Designing a helical minibinder against Q56419

The site on this target, the protein with UniProt accession Q56419, poses a mixed chemical problem. Leucine-rich helices lie beside loops bearing histidines, arginines and backbone polar groups. A binder has to cover greasy surface while compensating any polar group that it takes out of water.

Target sequence: MEGRTLEEVQEEVFKRHGVLVPKKELEDLAKALEEAGLLLTEKVEARLKEEEEKLKRERPMRLAGLSYPEGEREARAFLEAFRASYPGEGEEARVLLMPHLEPSRVPEVYGAALAALEKTPPPERIYLVGVAHRPLKEKAAALPVPFQTPFGPALPDLPALQALDALLPFELFNTPLAFREEHSLELPLFFLKGRFPEARVLPLLVARRSPELGEALKVVLRDFPGLLVLAVDLSHVGPRFGDTPLTRTLAEEARRRDLGFLERLAEGEPEAALAFLGANPTRIDGVEVVASLLPLLRERKGKVLAHRLDLEAPTLSAVGAGTLVL

Starting binder, 85 residues in three helices: SPELLELLKELIEYLKEAIAEAKKALKEGDPEKLEEALKELERLAEGLFLLSLLARGDPEELKELALEIEKLKEEIEKLKKELEK

Here is the predicted structure of the unmutated complex.
Amino acid sequence: MEGRTLEEVQEEVFKRHGVLVPKKELEDLAKALEEAGLLLTEKVEARLKEEEEKLKRERPMRLAGLSYPEGEREARAFLEAFRASYPGEGEEARVLLMPHLEPSRVPEVYGAALAALEKTPPPERIYLVGVAHRPLKEKAAALPVPFQTPFGPALPDLPALQALDALLPFELFNTPLAFREEHSLELPLFFLKGRFPEARVLPLLVARRSPELGEALKVVLRDFPGLLVLAVDLSHVGPRFGDTPLTRTLAEEARRRDLGFLERLAEGEPEAALAFLGANPTRIDGVEVVASLLPLLRERKGKVLAHRLDLEAPTLSAVGAGTLVL
Amino acid sequence: SPELLELLKELIEYLKEAIAEAKKALKEGDPEKLEEALKELERLAEGLFLLSLLARGDPEELKELALEIEKLKEEIEKLKKELEK
Repeated sequence: MEGRTLEEVQEEVFKRHGVLVPKKELEDLAKALEEAGLLLTEKVEARLKEEEEKLKRERPMRLAGLSYPEGEREARAFLEAFRASYPGEGEEARVLLMPHLEPSRVPEVYGAALAALEKTPPPERIYLVGVAHRPLKEKAAALPVPFQTPFGPALPDLPALQALDALLPFELFNTPLAFREEHSLELPLFFLKGRFPEARVLPLLVARRSPELGEALKVVLRDFPGLLVLAVDLSHVGPRFGDTPLTRTLAEEARRRDLGFLERLAEGEPEAALAFLGANPTRIDGVEVVASLLPLLRERKGKVLAHRLDLEAPTLSAVGAGTLVL
Repeated sequence: SPELLELLKELIEYLKEAIAEAKKALKEGDPEKLEEALKELERLAEGLFLLSLLARGDPEELKELALEIEKLKEEIEKLKKELEK
């Protein structure tokens, strides 16, 4: 075969896709995969190396002007408007569960997080644990660089990150590019940095359940005390998520499932919270994070401050978001 | 781009079927040919991993693709270990 484009290789590969394949087709598949790999590797690797080198210095804002204001003055006004959307009082948090859903969709849920932060003594550092939306080389990852915000850079807590890395059976700093567009860190970080401008940050992502992460964090938190933030969304229901069309009954069930999960966490029973979801098999975004962090959640009692199941009318779908203090 | 995201989806489905065929071939036993095919599947899975880091689109779709890619890499590694026995 001579000088084929990626599109030609793609077409050949997918013409064979619709049939269960004998040994001959496995050999043809291996050739097509090799050719696709060769076409992708040099250009993709050069692009990835260039982007990765940028991320070794800092993580720039990606959502300024889209999800929150770019200018500091406007960003402060935005924080205050969000706080005002939640009329209640917060409670002190040693652990805060908050969403990473688009803030304008659940303003009072973010406002409840701000109310909790008002009651929380300024921490020296924040352990910010989000959900990876791109693959990680390991079960979890961190990026030890400044994250830019409208309130200035959120500086990494390098000693705490290095201590965490030393305790894990895998390299913690393993997939810098997965952080490039990760909104589950950027959106909560805007609110956290706005309230705690002097706090350093441990920006962490979980892709898959990592009990090792929870055990290591328990040790690191003893030497490097701080605020633990679980930046997770709750139920994902409806056709946008490969589910059946959302009905009022399914929405009510999703709301009860979210609240039942949060209430069990608030009782200090994270294993019971996870088991409750197993009896109610709908996606909750934060399950891998909670399952990883069990040693940090056991026997911590607290309170659910807010919840919303946010409807996506165009897609007949919904996403749950909540605020929990422990 | 939208075109890159659709390419990733198609290559993932292709890889799933190739792994299923590799599982059958392992039971039926041509280990030298199977070992070479698994190396190529591993290279494709790595390529898909790298492409997914550059892709743009709906974060929820990207997360589903990420989970699929991670699962496929684990299945390939499992097959490699089975073959080494």

All structures and binding outcomes here were predicted by computation, and none was measured. At each step, a script made substitutions in the best design so far, called the parent. Residues belong to the binder unless marked as the target's.

Step 1. R56K/E61A/E64K/L67E was predicted to boost binding slightly. In the loop after helix 2, position 56 lost its salt bridge to target E181 and stayed near the like-charged target R180. On helix 3, position 64 gave up its salt bridge to target R283, while A61 and E67 had no steady partner. Helix 1's L11 gained contact with target L33, but the contacts did not readily explain the improvement. This design became the parent.

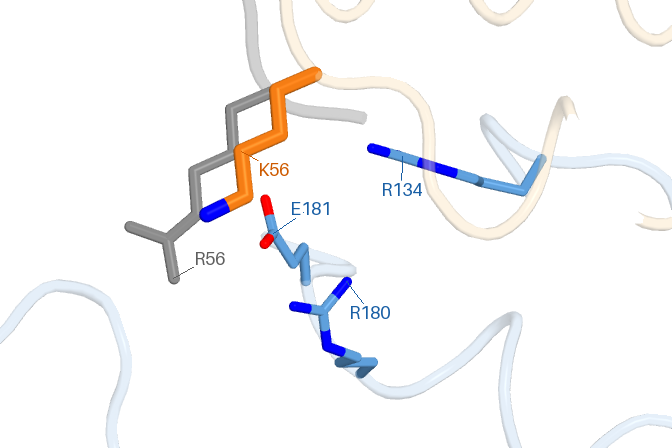
R56K near target R134, R180 and E181, with the old side chain gray, the new one orange and target residues blue. Only one of the repeated predictions is pictured each time, with dashes for its possible hydrogen bonds; the discussion ignores those that don't recur across predictions.

Step 2. With E17L/K64E, the modelled interaction got far weaker, and the parent was kept. Neither E17 on helix 1 nor K64 had steadily touched the target, yet the variant could not be placed reliably. Since the starting design had accommodated E64, suspicion fell on E17L, though no lost contact accounted for it.

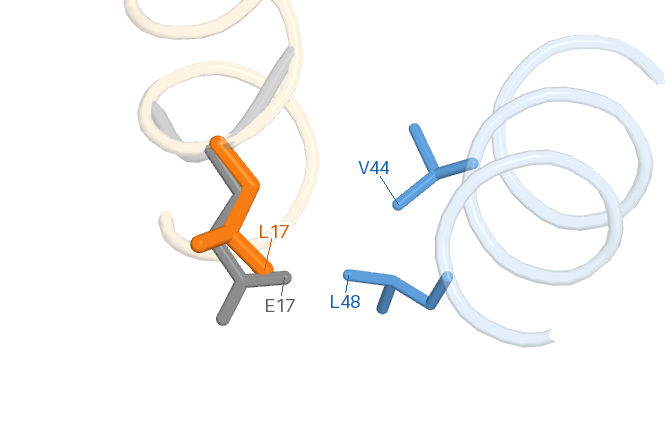
E17L near target V44 and L48, with the old binder overlaid on the new pose.

Step 3. E17L/F49Y/L50I was expected to give a much weaker binder and was discarded. On helix 2, F49 had rested against target P135, L136 and K137, whereas L50 had no steady partner. No dependable complex emerged. Tyrosine's hydroxyl may have been costly to bury against that loop, but the recurrence of E17L left the cause open.

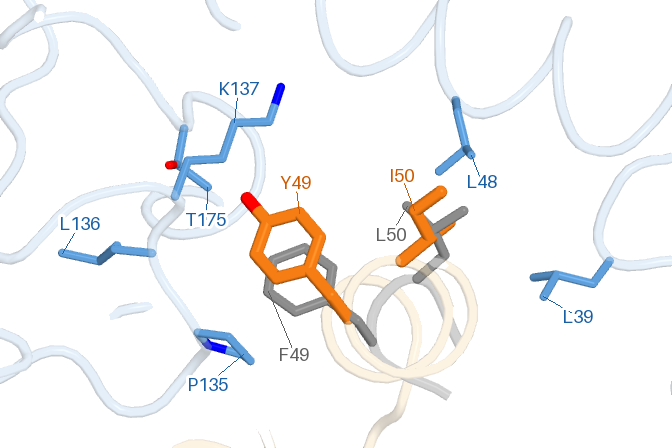
F49Y and L50I with target L39, L48, P135, L136, K137 and T175.

Step 4. E17L/S52V was predicted to diminish binding greatly, so the parent stood. S52 on helix 2 had lain against target P135 and made a backbone hydrogen bond to target R134. The variant's placement was uncertain. Branched valine might crowd so close an approach, although E17L again confounded the comparison.

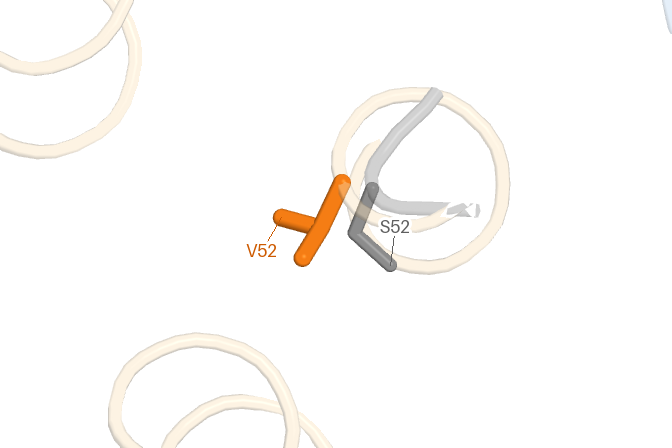
S52V, with the old binder overlaid on the new pose.

Step 5. L44K/P59Q/A66T made the modelled interaction much weaker and was dropped. On helix 2, K44 kept leucine's contact with target L33 and added hydrogen bonds to the backbone of target L33 and E34. On helix 3, Q59 gained a hydrogen bond to target R134, while T66 lost alanine's contact with that residue. The binder shifted, separating L11 from target L33, Y14 from target L29 and F49 from target L136. The new contacts perhaps failed to repay this lost nonpolar packing.

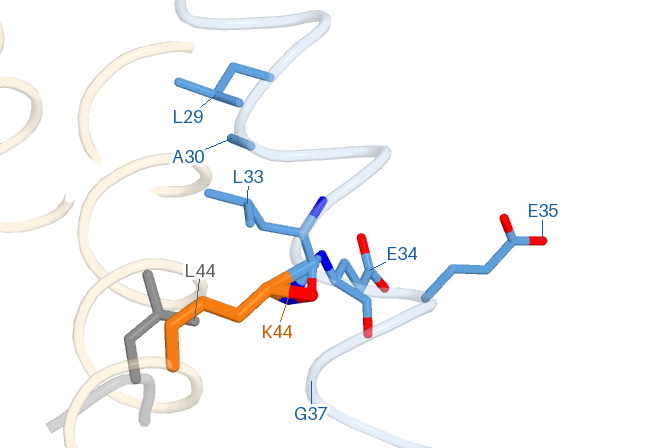
L44K beside target L29, A30, L33, E34, E35 and G37.

Step 6. The K64Y/E67R/K73L variant was expected to be a far weaker binder, leaving the parent in place. None of these helix 3 positions had held a steady target contact, and the variant had no trustworthy pose. The contacts offered no explanation.

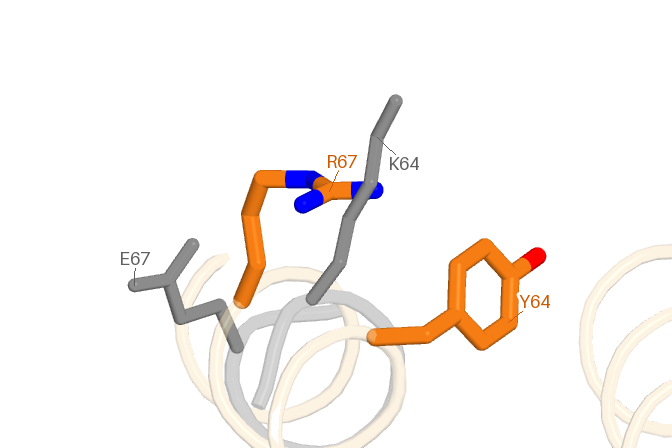
K64Y and E67R, with the old binder overlaid on the new pose.

Step 7. L4A/K64E/E67Y was predicted to boost binding. On helix 1, L4 had only grazed target L39, whereas the smaller A4 settled against target L38. E64 brushed target R283, and Y67 found no steady partner. In the shifted pose, L53 gained a backbone hydrogen bond to target R134 and L44 left target L33. The benefit may have come from this reseating, and all three substitutions passed into the new parent.

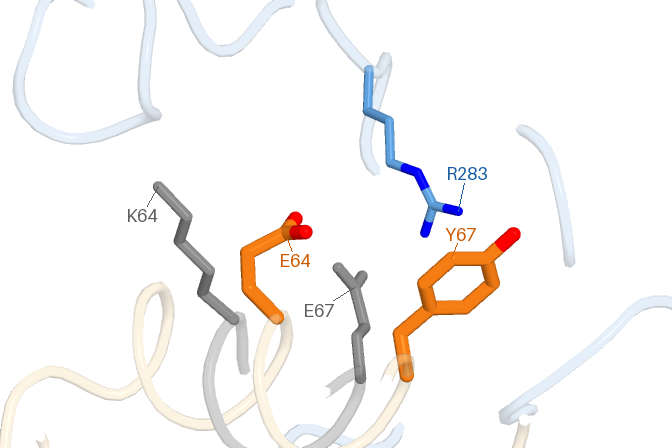
K64E and E67Y with target R283.

Step 8. L50K/L51A/S52V was predicted to diminish binding sharply and was not kept. L51 had nestled against target L38 and L40, and L50 had lightly touched target L40 and L48. The variant could not be positioned with confidence. Removing the leucines might have cost hydrophobic contact, but S52V again altered a residue lying close against the target's loop.

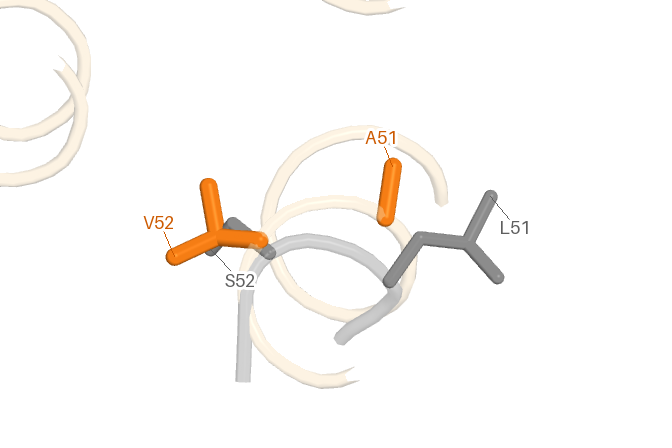
L51A and S52V, with the old binder overlaid on the new pose.

Step 9. With E10W/E64K/Y67E, the modelled interaction got weaker. On helix 1, E10 had skimmed target L29, while the larger W10 lay against target Q10 and F14. E67 formed a salt bridge to target R283, which K64 only brushed. However, the binder moved, breaking E60's hydrogen bond to target H236 and E74's salt bridge to target R208. Those losses plausibly outweighed the gains, and the parent stayed.

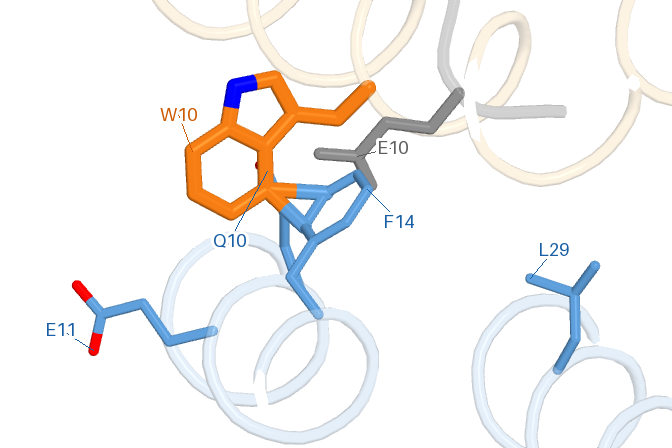
E10W among target Q10, E11, F14 and L29.

Step 10. L50A/S52V/E64K was expected to yield a much weaker binder and was set aside. L50 and E64 had made only marginal contacts, unlike S52 at target R134 and P135. Every variant carrying V52 had now lacked a reliable pose, which suggested a need for a small residue there, although S52V was never tested alone.

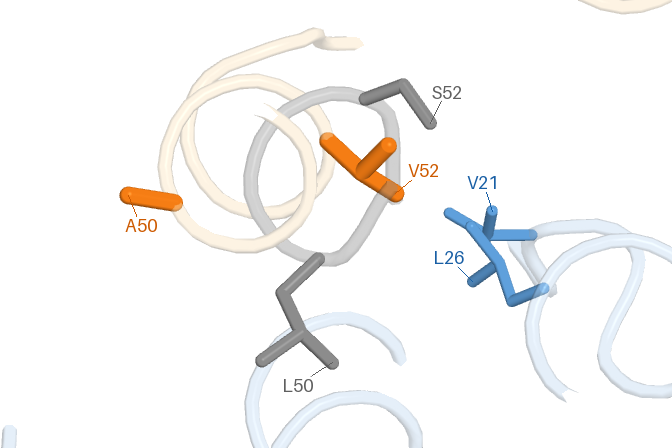
S52V and L50A with target V21 and L26, the old binder overlaid on the new pose.

Step 11. K33R/Y67R made the modelled interaction stronger, and both were carried forward. Position 33 on helix 2 had no steady contact before or after. Where Y67 had been unengaged, R67 hydrogen-bonded to the backbone of target A132 and R134 and leaned on target A207. Arginine's long reach and hydrogen-bond donors suit backbone carbonyls, making it the likelier contributor. Its presence in step 6 suggested that any benefit depended on the surrounding sequence.

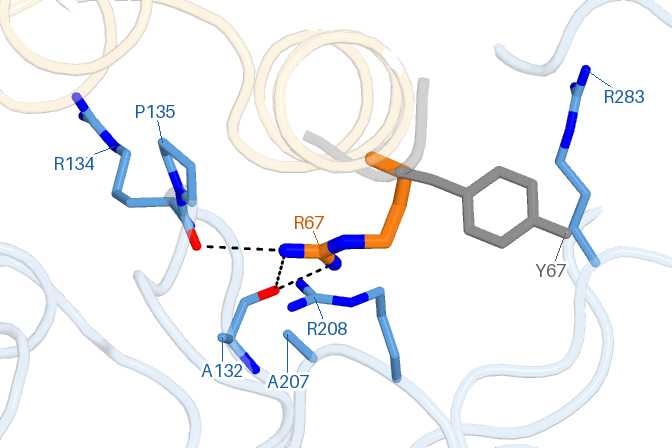
Y67R with target A132, R134, P135, A207, R208 and R283.

Step 12. K63L was predicted to diminish binding, and the parent was retained. On helix 3, leucine preserved lysine's packing and backbone hydrogen bond with target H133 but could not replace its salt bridge to target D285. Hydrogen bonds from S52 and L53 to target R134, and from E60 to target H236, also disappeared. Helix 1 gained nonpolar contacts, apparently too little to offset the loss of a charge that helped align the polar interface.

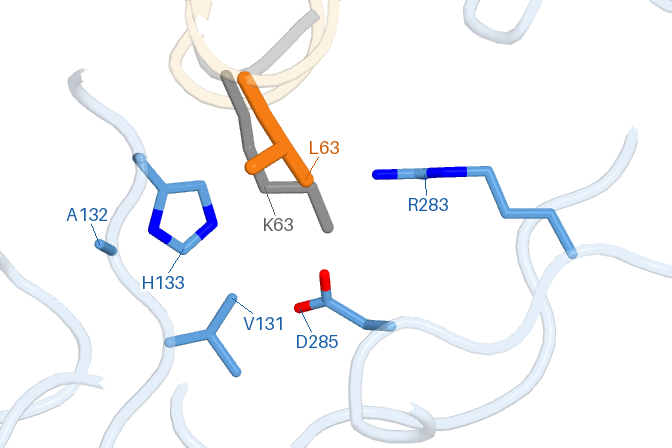
K63L with target V131, A132, H133, R283 and D285.

Step 13. L7F left predicted binding about the same. On helix 1, phenylalanine kept leucine's contacts with target A32, L33 and L38 and also reached target A36. The pose shifted, adding hydrogen bonds to target H17 but parting Y14 from target L26, L51 from target L40 and E60's hydrogen bond from target H133. Gains and losses seemed to cancel, and the parent kept L7.

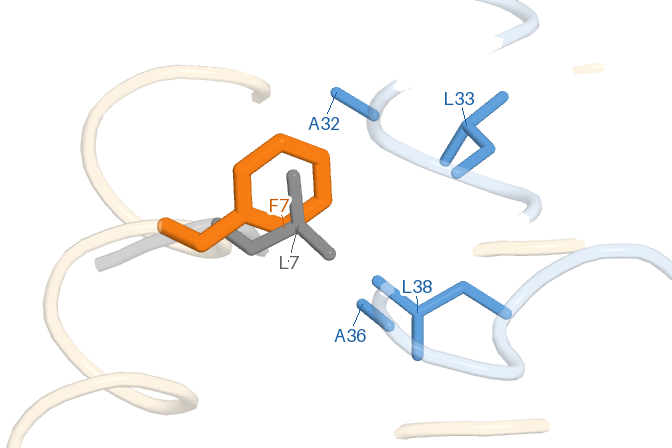
L7F against target A32, L33, A36 and L38.

Step 14. The L50K/L51A/E64K variant was expected to be a stronger binder and became the parent. K50 kept leucine's contacts with target L40 and L48 and added a salt bridge to target E45, a good match for lysine's hydrocarbon stem and charged tip. A51 still touched target L38 but lost target L40, while K64 gave up a salt bridge to target R283. K50 plausibly helped, though its effect was not isolated. Tolerance of L50K/L51A here also pointed toward S52V as the problem in step 8.

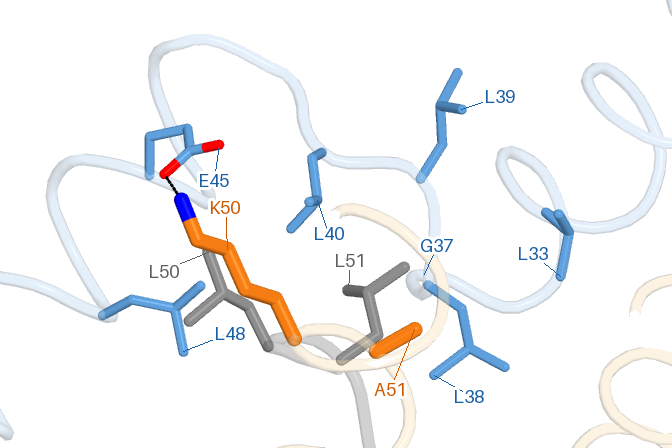
L50K and L51A with target L33, L38, L40, E45 and L48.

The best design came from step 14 and was expected to be a far stronger binder than the start. It carried L4A/K33R/L50K/L51A/R56K/E61A/E64K/L67R.

Final sequence: SPEALELLKELIEYLKEAIAEAKKALKEGDPERLEEALKELERLAEGLFKASLLAKGDPEALKKLAREIEKLKEEIEKLKKELEK

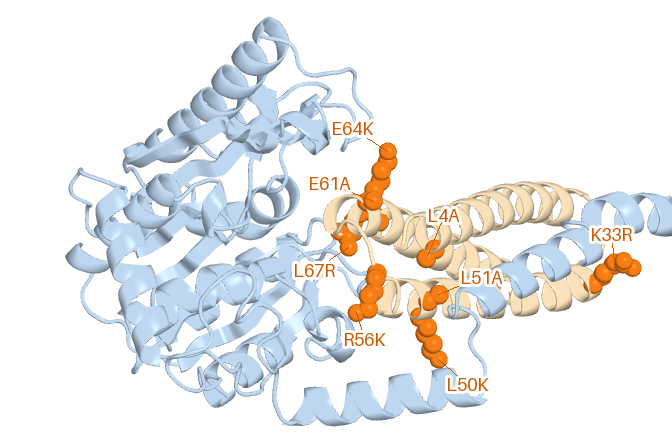
The final complex, with the target pale blue, the binder pale orange and side chains that differ from the start as orange spheres.

Against the target's helical region, the predictions favored nonpolar contact from L7, L8, Y14 and L54. Alanine sufficed at 51, and lysine at 50 could cover target leucines while reaching target E45. Along the target loop from A132 to K137, the favored designs kept hydrophobic F49 and L53, small S52 and A66, and backbone hydrogen bonds to target R134, with arginine at 67 supplying further donors. Complementary charges surrounded this patch: K63 met target D285, D58 met target R240, and E70 and E74 met target R208, while E60 hydrogen-bonded to target H133 and H236. Of these charged positions, only 63 was tested.

The predictions disfavored leucine at 63 and, with less certain attribution, valine at 52 and leucine at 17. Extra aromatic bulk on helix 1 brought no predicted advantage. Overall, they favored new contacts that left the existing packing and polar network largely intact.